# Designing a minibinder for the Spo0A C-terminal domain

The target is a Eubacteriales protein containing the C-terminal domain of sporulation initiation factor Spo0A.

Target sequence, possibly a single domain: MKIYSEDAYHLLHRLGATANYTGFSYLVRALQLCAEEPERLLLVTKWLYPDVAKQYGTNWKAVERNIRTVGRVIWNSNRPLLEDLARRELSQKPCTAQLLAILHASLLPSGSSTDEE

The target's site includes a hydrophobic patch (Leu41, Leu42, Leu43, Trp47) and a helical stretch where acidic Glu64 lies among basic Lys61, Arg65, Arg68 and Arg72. Nearby, Cys95 leads into a helix beginning with Thr96 and Ala97.

Starting 70-residue binder: DDDENDADLDYTPEDLRDVLSDFLWGGGASNEDKREMIRFFRKIIRKGKNPEARRAAREHIRILRRRMAQ

In silico complex, binder last:
């Protein structure tokens, strides 16, 4: 989990996002939760954003809005890298759930879903 | 005005479309989840001051109801 936090920070910086955005912290935390439980991506407004919101003393709509702002920054700053991570061209800015899925897949080492403890 | 979620009243039509897209993208929403989202859009219709946002919210409710019927 600690390695995911550092990898996520570095990836987001390469995409042009910086920690001065509130949504940067929310996005990093969201990615950590997805690494623990990828099924959260099936319904982010119920299974992901509310848990991020609890940690930061806010609500899930504010989490989504702030992550969306970062997604807009990424789209405007380094669309080519985002498309490379998605492994395809993107005709339009992805919604926040799609952005999270792209980033999650990029940060996930091969075989992490089969890790045992 | 009397809602705890005053930030919801600031949503633009584009913001509401993005919220619906996030809600639907993963495909995991049950009909109960869709009813909860309809309640959110109803608050926009009832308390929102932006006519365009209220119209978008009505359209989004219609979309959700159609999906619930499938």
């Amino acid at each position: 989990m600690k390695i995911y936090s550092e990898d996520a920070y570095h990836l987001l910086h390469r995409l042009g996002a910086t920690a001065n955005y509130t949504g940067f912290s929310y996005l990093v935390r969201a990615l950590q939760l997805c690494a623990e439980e990828p099924e959260r991506l099936l319904l982010v407004t119920k299974w992901l954003y509310p848990d991020v919101a609890k940690q930061y003393g806010t609500n899930w709509k504010a989490v989504e809005r702030n992550i969306r702002t970062v997604g807009r920054v990424i789209w405007n700053s380094n669309r080519p890298l985002l498309e490379d991570l998605a492994r395809r061209e993107l005709s339009q800015k992805p919604c926040t759930a799609q952005l999270l899925a792209i980033l999650h897949a990029s940060l996930l080492p091969s075989g992490s879903s089969t890790d045992e403890e | 005005d009397d809602d705890e979620n005053d930030a919801d009243l600031d949503y633009t039509p584009e913001d509401l479309r993005d919220v619906l897209s996030d809600f639907l993208w993963g495909g995991g929403a049950s009909n109960e989840d869709k009813r909860e989202m309809i309640r959110f859009f109803r608050k926009i219709i009832r308390k929102g001051k932006n006519p365009e946002a209220r119209r978008a919210a009505r359209e989004h409710i219609r979309i959700l109801r159609r999906r619930m019927a499938q």

All structures and binding outcomes here are computed, and none has been measured. Each variant carries swaps in the binder and is compared with the parent, the best design so far.

## p.Asp18Phe and p.Gly27Trp

Asp18, in helix 1, forms a salt bridge with target Arg68, while loop residue Gly27 grazes target Leu42. For this pair, predicted binding is much lower. The variant cannot be placed reliably. The lost charge pair or the added bulk could be responsible.

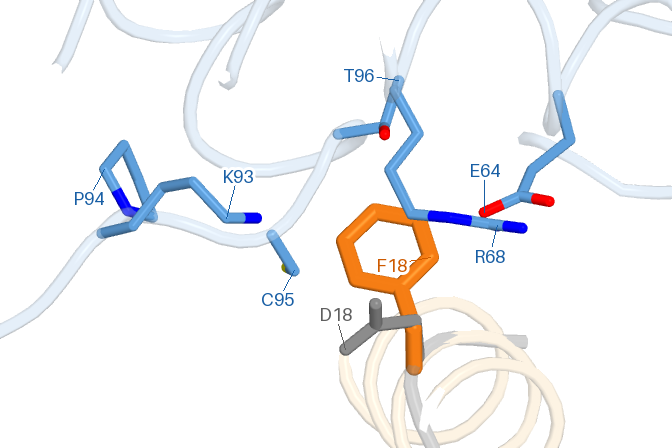
p.Asp18Phe overlaid on the parent's pose, with the old side chain gray, the new one orange and target residues, including Arg68 and Cys95, blue. Each close-up shows one of several predicted models, with close polar atoms joined by dashes; only those that persist from model to model count as bonds in the text.

## p.Asn5Val and p.Asp33Glu

Loop residue Asn5 has no stable partner. Asp33, in helix 2, rests against target Leu43 and pairs with target Lys46. Should these swaps be made, recognition is expected to deteriorate. No dependable pose emerges. Glutamate keeps the charge, so its length may fit poorly, though the valine could also matter.

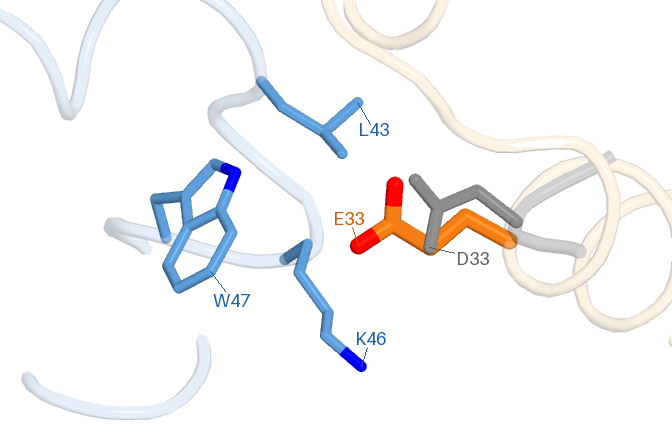
p.Asp33Glu beside target Leu43, Lys46 and Trp47.

## p.Asp15His and p.Asp22Glu

In helix 1, Asp15 pairs with target Arg68, and Asp22 hydrogen-bonds to the backbone of target Thr96 and Ala97, close to the like charge of Glu64. Against the parent, the predicted advantage goes heavily to the parent. The variant's placement is uncertain. It plausibly sacrifices a salt bridge while pushing a longer acid into a tight space.

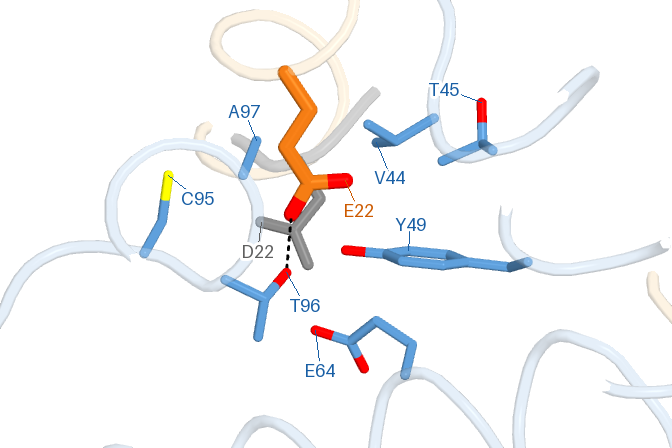
p.Asp22Glu near target Glu64, Thr96 and Ala97.

## p.Tyr11Ile and p.Asp22Leu

Loop residue Tyr11 brushes target Lys61 and Arg65, while Asp22 lies against target Thr96 and Ala97. Note that this pair greatly weakens predicted affinity. No convincing complex results, perhaps because leucine's side chain cannot hydrogen-bond to the target's backbone.

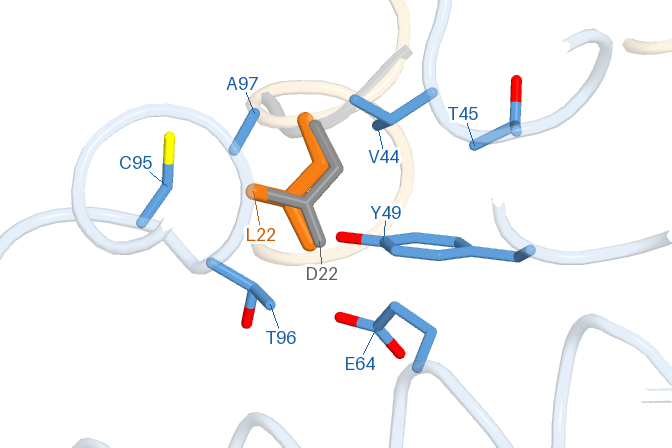
p.Asp22Leu overlaid on the parent's pose near target Glu64, Thr96 and Ala97.

## p.Ser21Asp

Ser21, in helix 1, touches target Cys95. For this swap, predicted binding is steady, and the parent stays. Aspartate keeps the contact, suggesting that either small polar residue serves.

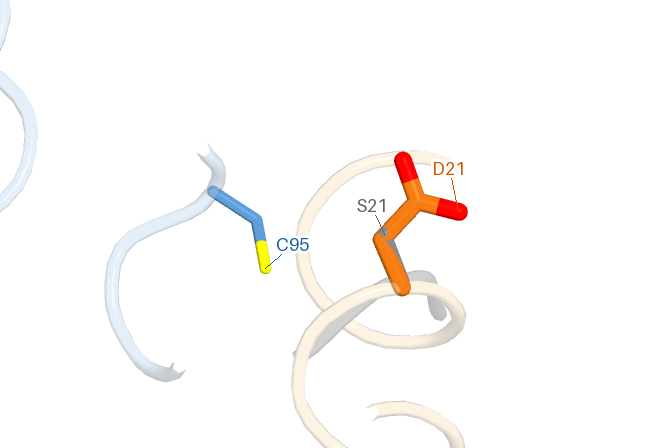
p.Ser21Asp beside target Cys95.

## p.Asp22Lys and p.Asp33Trp

Asp22 sits near target Glu64, and Asp33 pairs with target Lys46. Should both be swapped, recognition is predicted to deteriorate sharply. The binder finds no clear position. Lysine could in principle complement Glu64 but may be too long, and tryptophan cannot form a salt bridge.

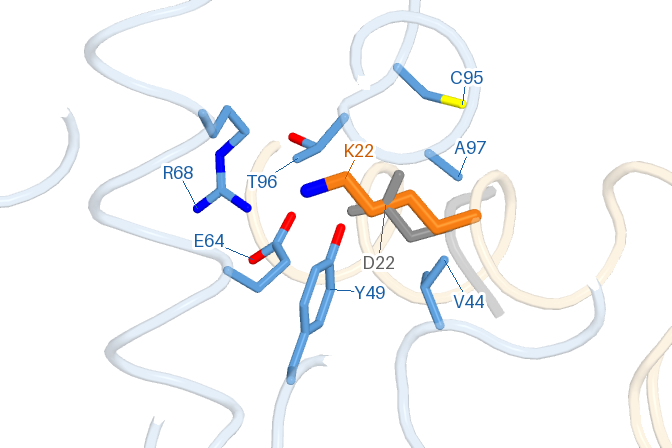
p.Asp22Lys overlaid on the parent's pose near target Glu64, Arg68 and Thr96.

## p.Val19Ile and p.Asp22Ser

In helix 1, Val19 contacts target Trp60, and Asp22 bonds to the target's backbone. Against the parent, the predicted advantage goes heavily to the variant, which becomes the new parent.

Ile19 lies against target Glu64. Ser22 keeps the backbone bonds to target Thr96 and Ala97, adds a hydrogen bond to Thr96 and touches Cys95. Binder Asp18 trades its salt bridge with target Arg68 for contact with Cys95 and a bond to the Thr96 backbone, though it now sits near Glu64. Serine probably preserves hydrogen bonding while relieving repulsion, but its contribution cannot be separated from isoleucine's.

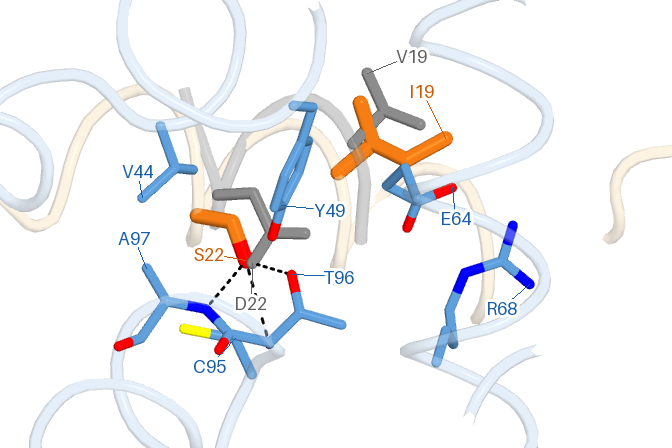
p.Val19Ile and p.Asp22Ser near target Glu64, Cys95, Thr96 and Ala97.

## p.Gly26Ile

Gly26, in the loop after helix 1, skims target Leu41 and Leu42. Note that this swap greatly weakens computed affinity. No reliable pose remains. Despite the hydrophobic neighbours, the turn may need glycine's small size or backbone freedom.

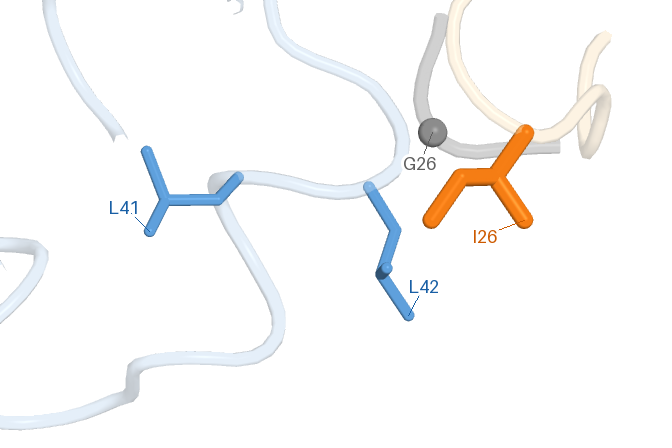
p.Gly26Ile beside target Leu41 and Leu42.

## p.Ser21Asp and p.Arg42Glu

Ser21 touches target Cys95, while binder Arg42, in helix 2, has no lasting target contact. For this pair, predicted binding is higher, and both swaps are carried forward. Asp21 still touches Cys95 and Glu42 gains no partner, so contacts do not explain the gain. A more negative binder may suit this largely basic site.

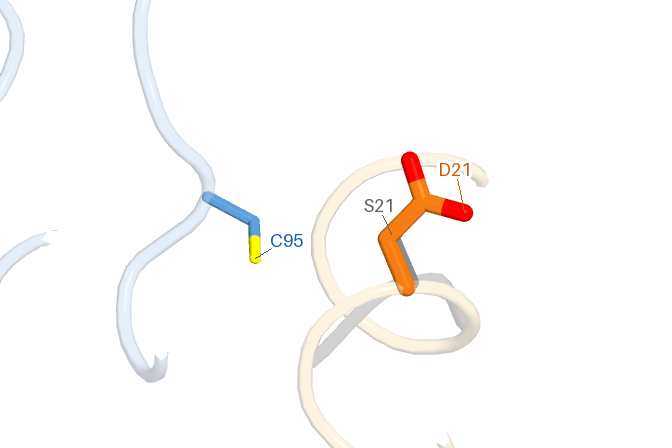
p.Ser21Asp next to target Cys95.

## p.Gly28Lys

Loop residue Gly28 shares a backbone hydrogen bond with target Leu42. Should lysine replace it, recognition is expected to improve, so this variant becomes the parent.

Lys28 lies against target Leu42 and Trp47, probably using its long hydrocarbon stem to cover them. Binder Tyr11 gains contact with target Arg65, and binder Trp25 with target Leu41. These gains apparently outweigh the loss of binder Ser22's extra bond to target Thr96 and binder Asp33's contact with target Leu43.

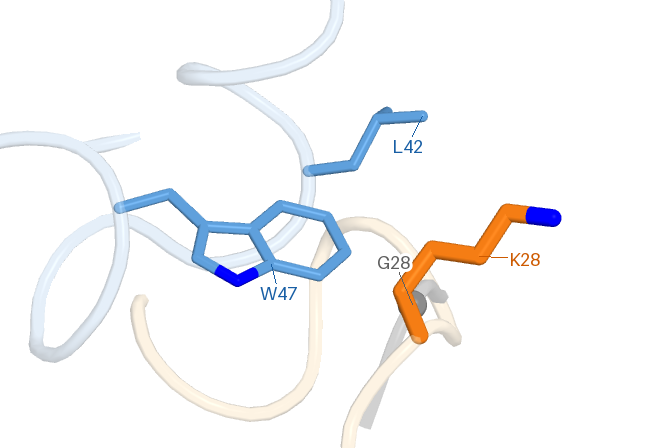
p.Gly28Lys beside target Leu42 and Trp47.

## p.Asp8Glu and p.Ser30Thr

Both positions lie in loops: Asp8 pairs with target Arg65, and Ser30 has no regular partner. Against the parent, the prediction is a tie. Glu8 keeps the salt bridge and Thr30 stays unengaged, as suits two conservative swaps.

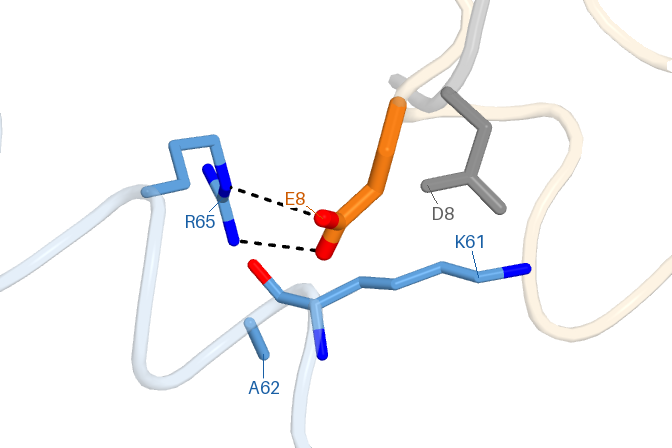
p.Asp8Glu near target Lys61, Ala62 and Arg65.

## p.Asp15Val and p.Phe23Ser

In helix 1, Asp15 now pairs with target Arg68 and Arg72, and Phe23 rests on target Leu43. Note that these swaps severely weaken modelled affinity. The complex is no longer well defined. Losing the acid, the aromatic ring or both could explain this.

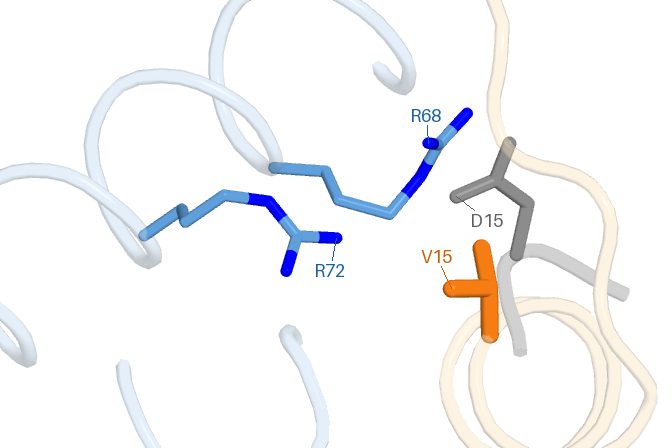
p.Asp15Val overlaid on the parent's pose beside target Arg68 and Arg72.

## p.Asp2Gln and p.Asp21Glu

Asp2, in the opening loop, has no settled contact, while Asp21 touches target Cys95. For this pair, computed binding is about level. Glu21 keeps that contact, so the position seems to tolerate extra length. Binder Tyr11 stops resting against target Arg65 at no evident cost.

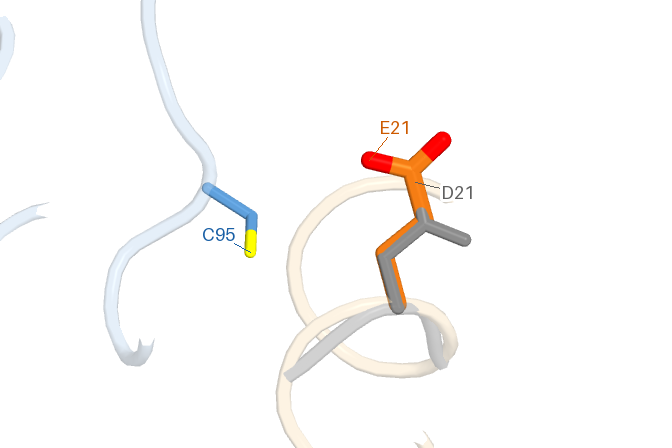
p.Asp21Glu beside target Cys95.

## p.Asp8Glu

Asp8 forms a salt bridge with target Arg65. Should it alone be swapped, recognition is predicted to continue essentially unaltered. Here Glu8 only grazes target Asn59 and Arg65, suggesting that this bridge contributes little.

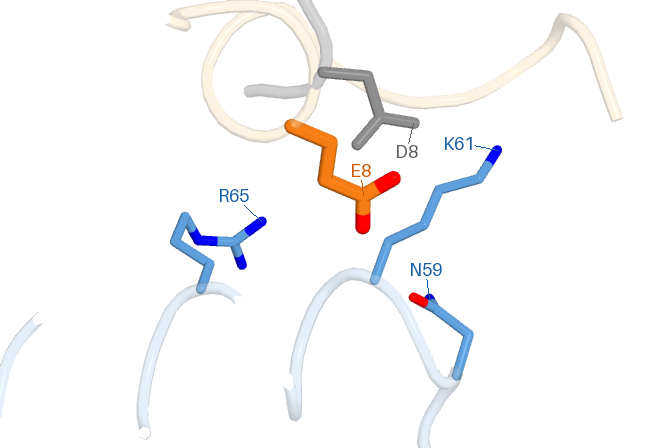
p.Asp8Glu near target Asn59, Lys61 and Arg65.

## p.Ser30Thr

Loop residue Ser30 makes no persistent target contact. Variant and parent tie in predicted binding. Thr30 also finds no partner, and binder Tyr11's packing against target Arg65 again appears dispensable, being lost without penalty.

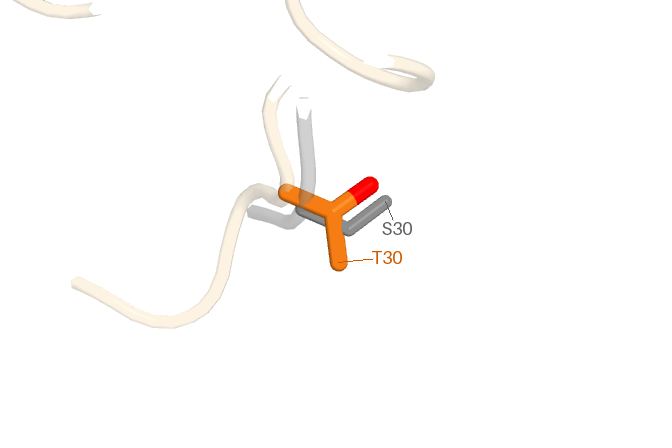
p.Ser30Thr, with no target residue close enough to draw.

## p.Asp6Ala and p.Pro51Arg

Neither Asp6, in the opening loop, nor Pro51, in helix 3, engages the target consistently. Note that this pair leaves expected affinity about as is. Binder Tyr11 loses its packing on target Arg65, but both new residues stay off the interface, which probably explains the tolerance.

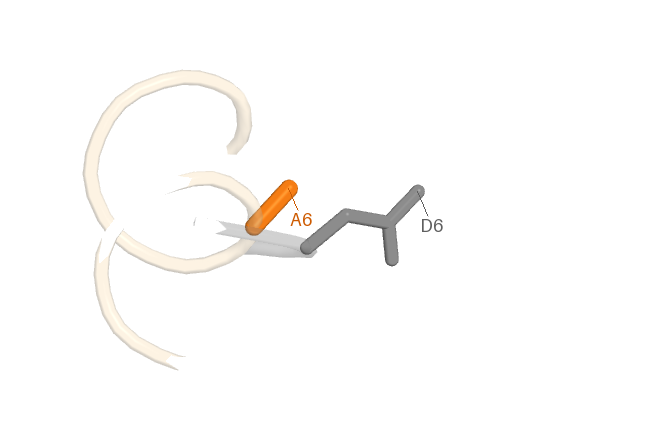
p.Asp6Ala, with no target residue near enough to show.

## p.Ala7Gly and p.Gly26Leu

The backbone of loop residue Ala7 hydrogen-bonds to target Arg65, and Gly26 brushes target Leu42. For this pair, predicted binding is lower.

Gly7 scarcely reaches Arg65. Binder Leu26 and Ala29 settle against target Leu42 and Leu43, respectively, but binder Trp25 loses target Leu41 and binder Lys28 loses target Trp47. Leucine may reshape the loop at its neighbours' expense, although added flexibility at position 7 could contribute.

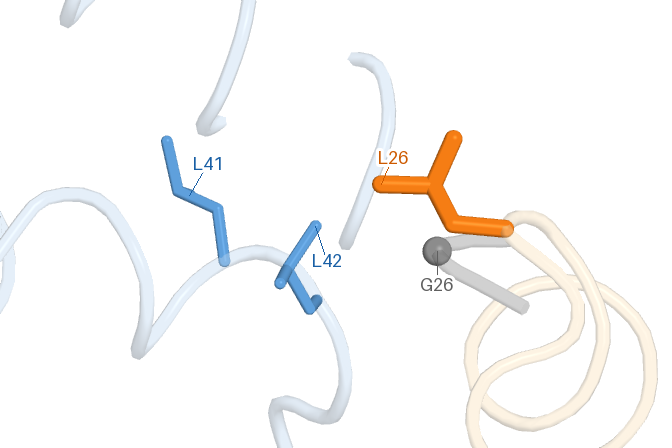
p.Gly26Leu beside target Leu41 and Leu42.

## p.Ser30Thr and p.Pro51Arg

Ser30 and Pro51 both lack stable target contacts. Against the parent, computed binding is a tie. Neither replacement gains a partner, consistent with both lying outside the interface.

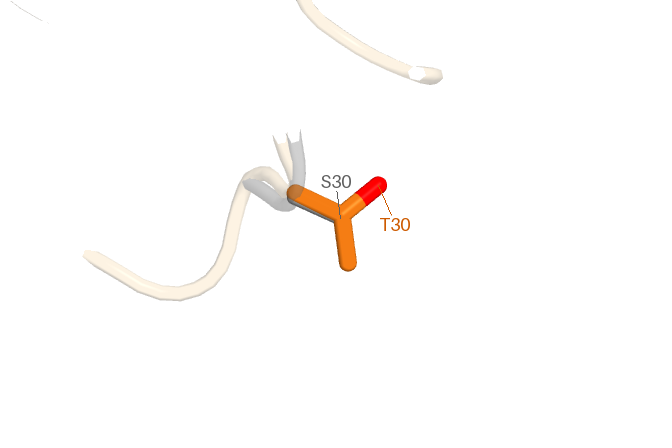
p.Ser30Thr, with no target residue within drawing distance.

## p.Gly26Leu and p.Met37Arg

Gly26 skims target Leu42, and Met37, in helix 2, contacts target Thr45. Note that this pair greatly weakens predicted affinity.

Leu26 meets target Leu42, and Arg37 lies against target Trp60. Binder Ser22 regains a hydrogen bond to target Thr96 while binder Asp18 loses one, and binder Phe23 leaves target Leu43. A charge at position 37 may compound a disturbed loop, but neither swap is tested alone.

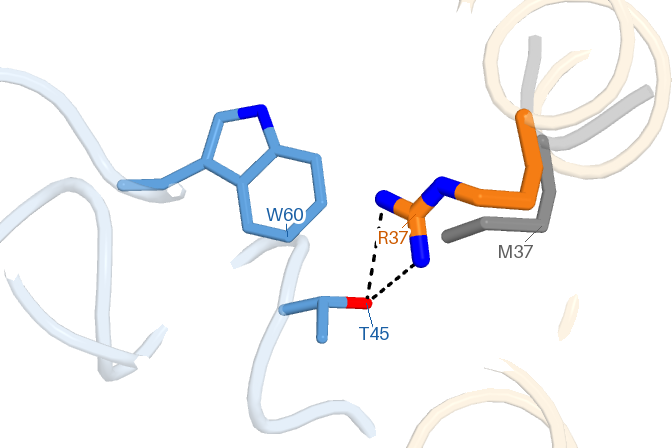
p.Met37Arg near target Thr45 and Trp60.

## What this target wants from a binder

The best design carries p.Val19Ile, p.Ser21Asp, p.Asp22Ser, p.Gly28Lys and p.Arg42Glu. It has a confidently modelled interface and is predicted to bind far better than the start.

Final sequence: DDDENDADLDYTPEDLRDILDSFLWGGKASNEDKREMIRFFEKIIRKGKNPEARRAAREHIRILRRRMAQ

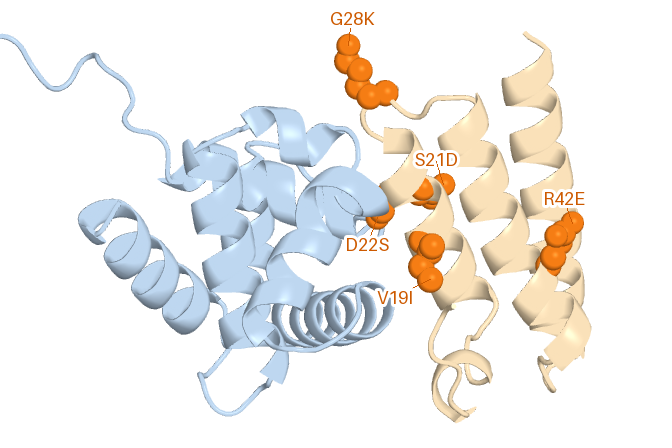
The final complex, with the target pale blue, the binder pale orange and side chains that differ from the start as orange spheres.

In helix 1, the predictions favor small, neutral Ser22 bonding to the backbone of target Thr96 and Ala97, together with Ile19. Acids face the basic residues: binder Glu14 pairs with target Arg72, binder Asp15 with target Arg68 and Arg72, and binder Asp18 with target Lys93.

Over the target's hydrophobic patch, they favor aromatic Phe23 and Trp25 and the long side chain of Lys28, the only swap shown to help by itself. From helix 2, binder Asp33 pairs with target Lys46, binder Met37 meets target Thr45, and binder Phe40 covers target Trp60 and Lys61. Binder positions 2, 6, 8, 21, 30 and 51 tolerate the swaps tried.

The predictions disfavor bulk at binder Gly26. With less certainty, because the swaps come in pairs, they also argue against large or charged residues at 22, removing the acids at 15 and 18, enlarging Asp33, losing the ring at 23 and placing arginine at 37.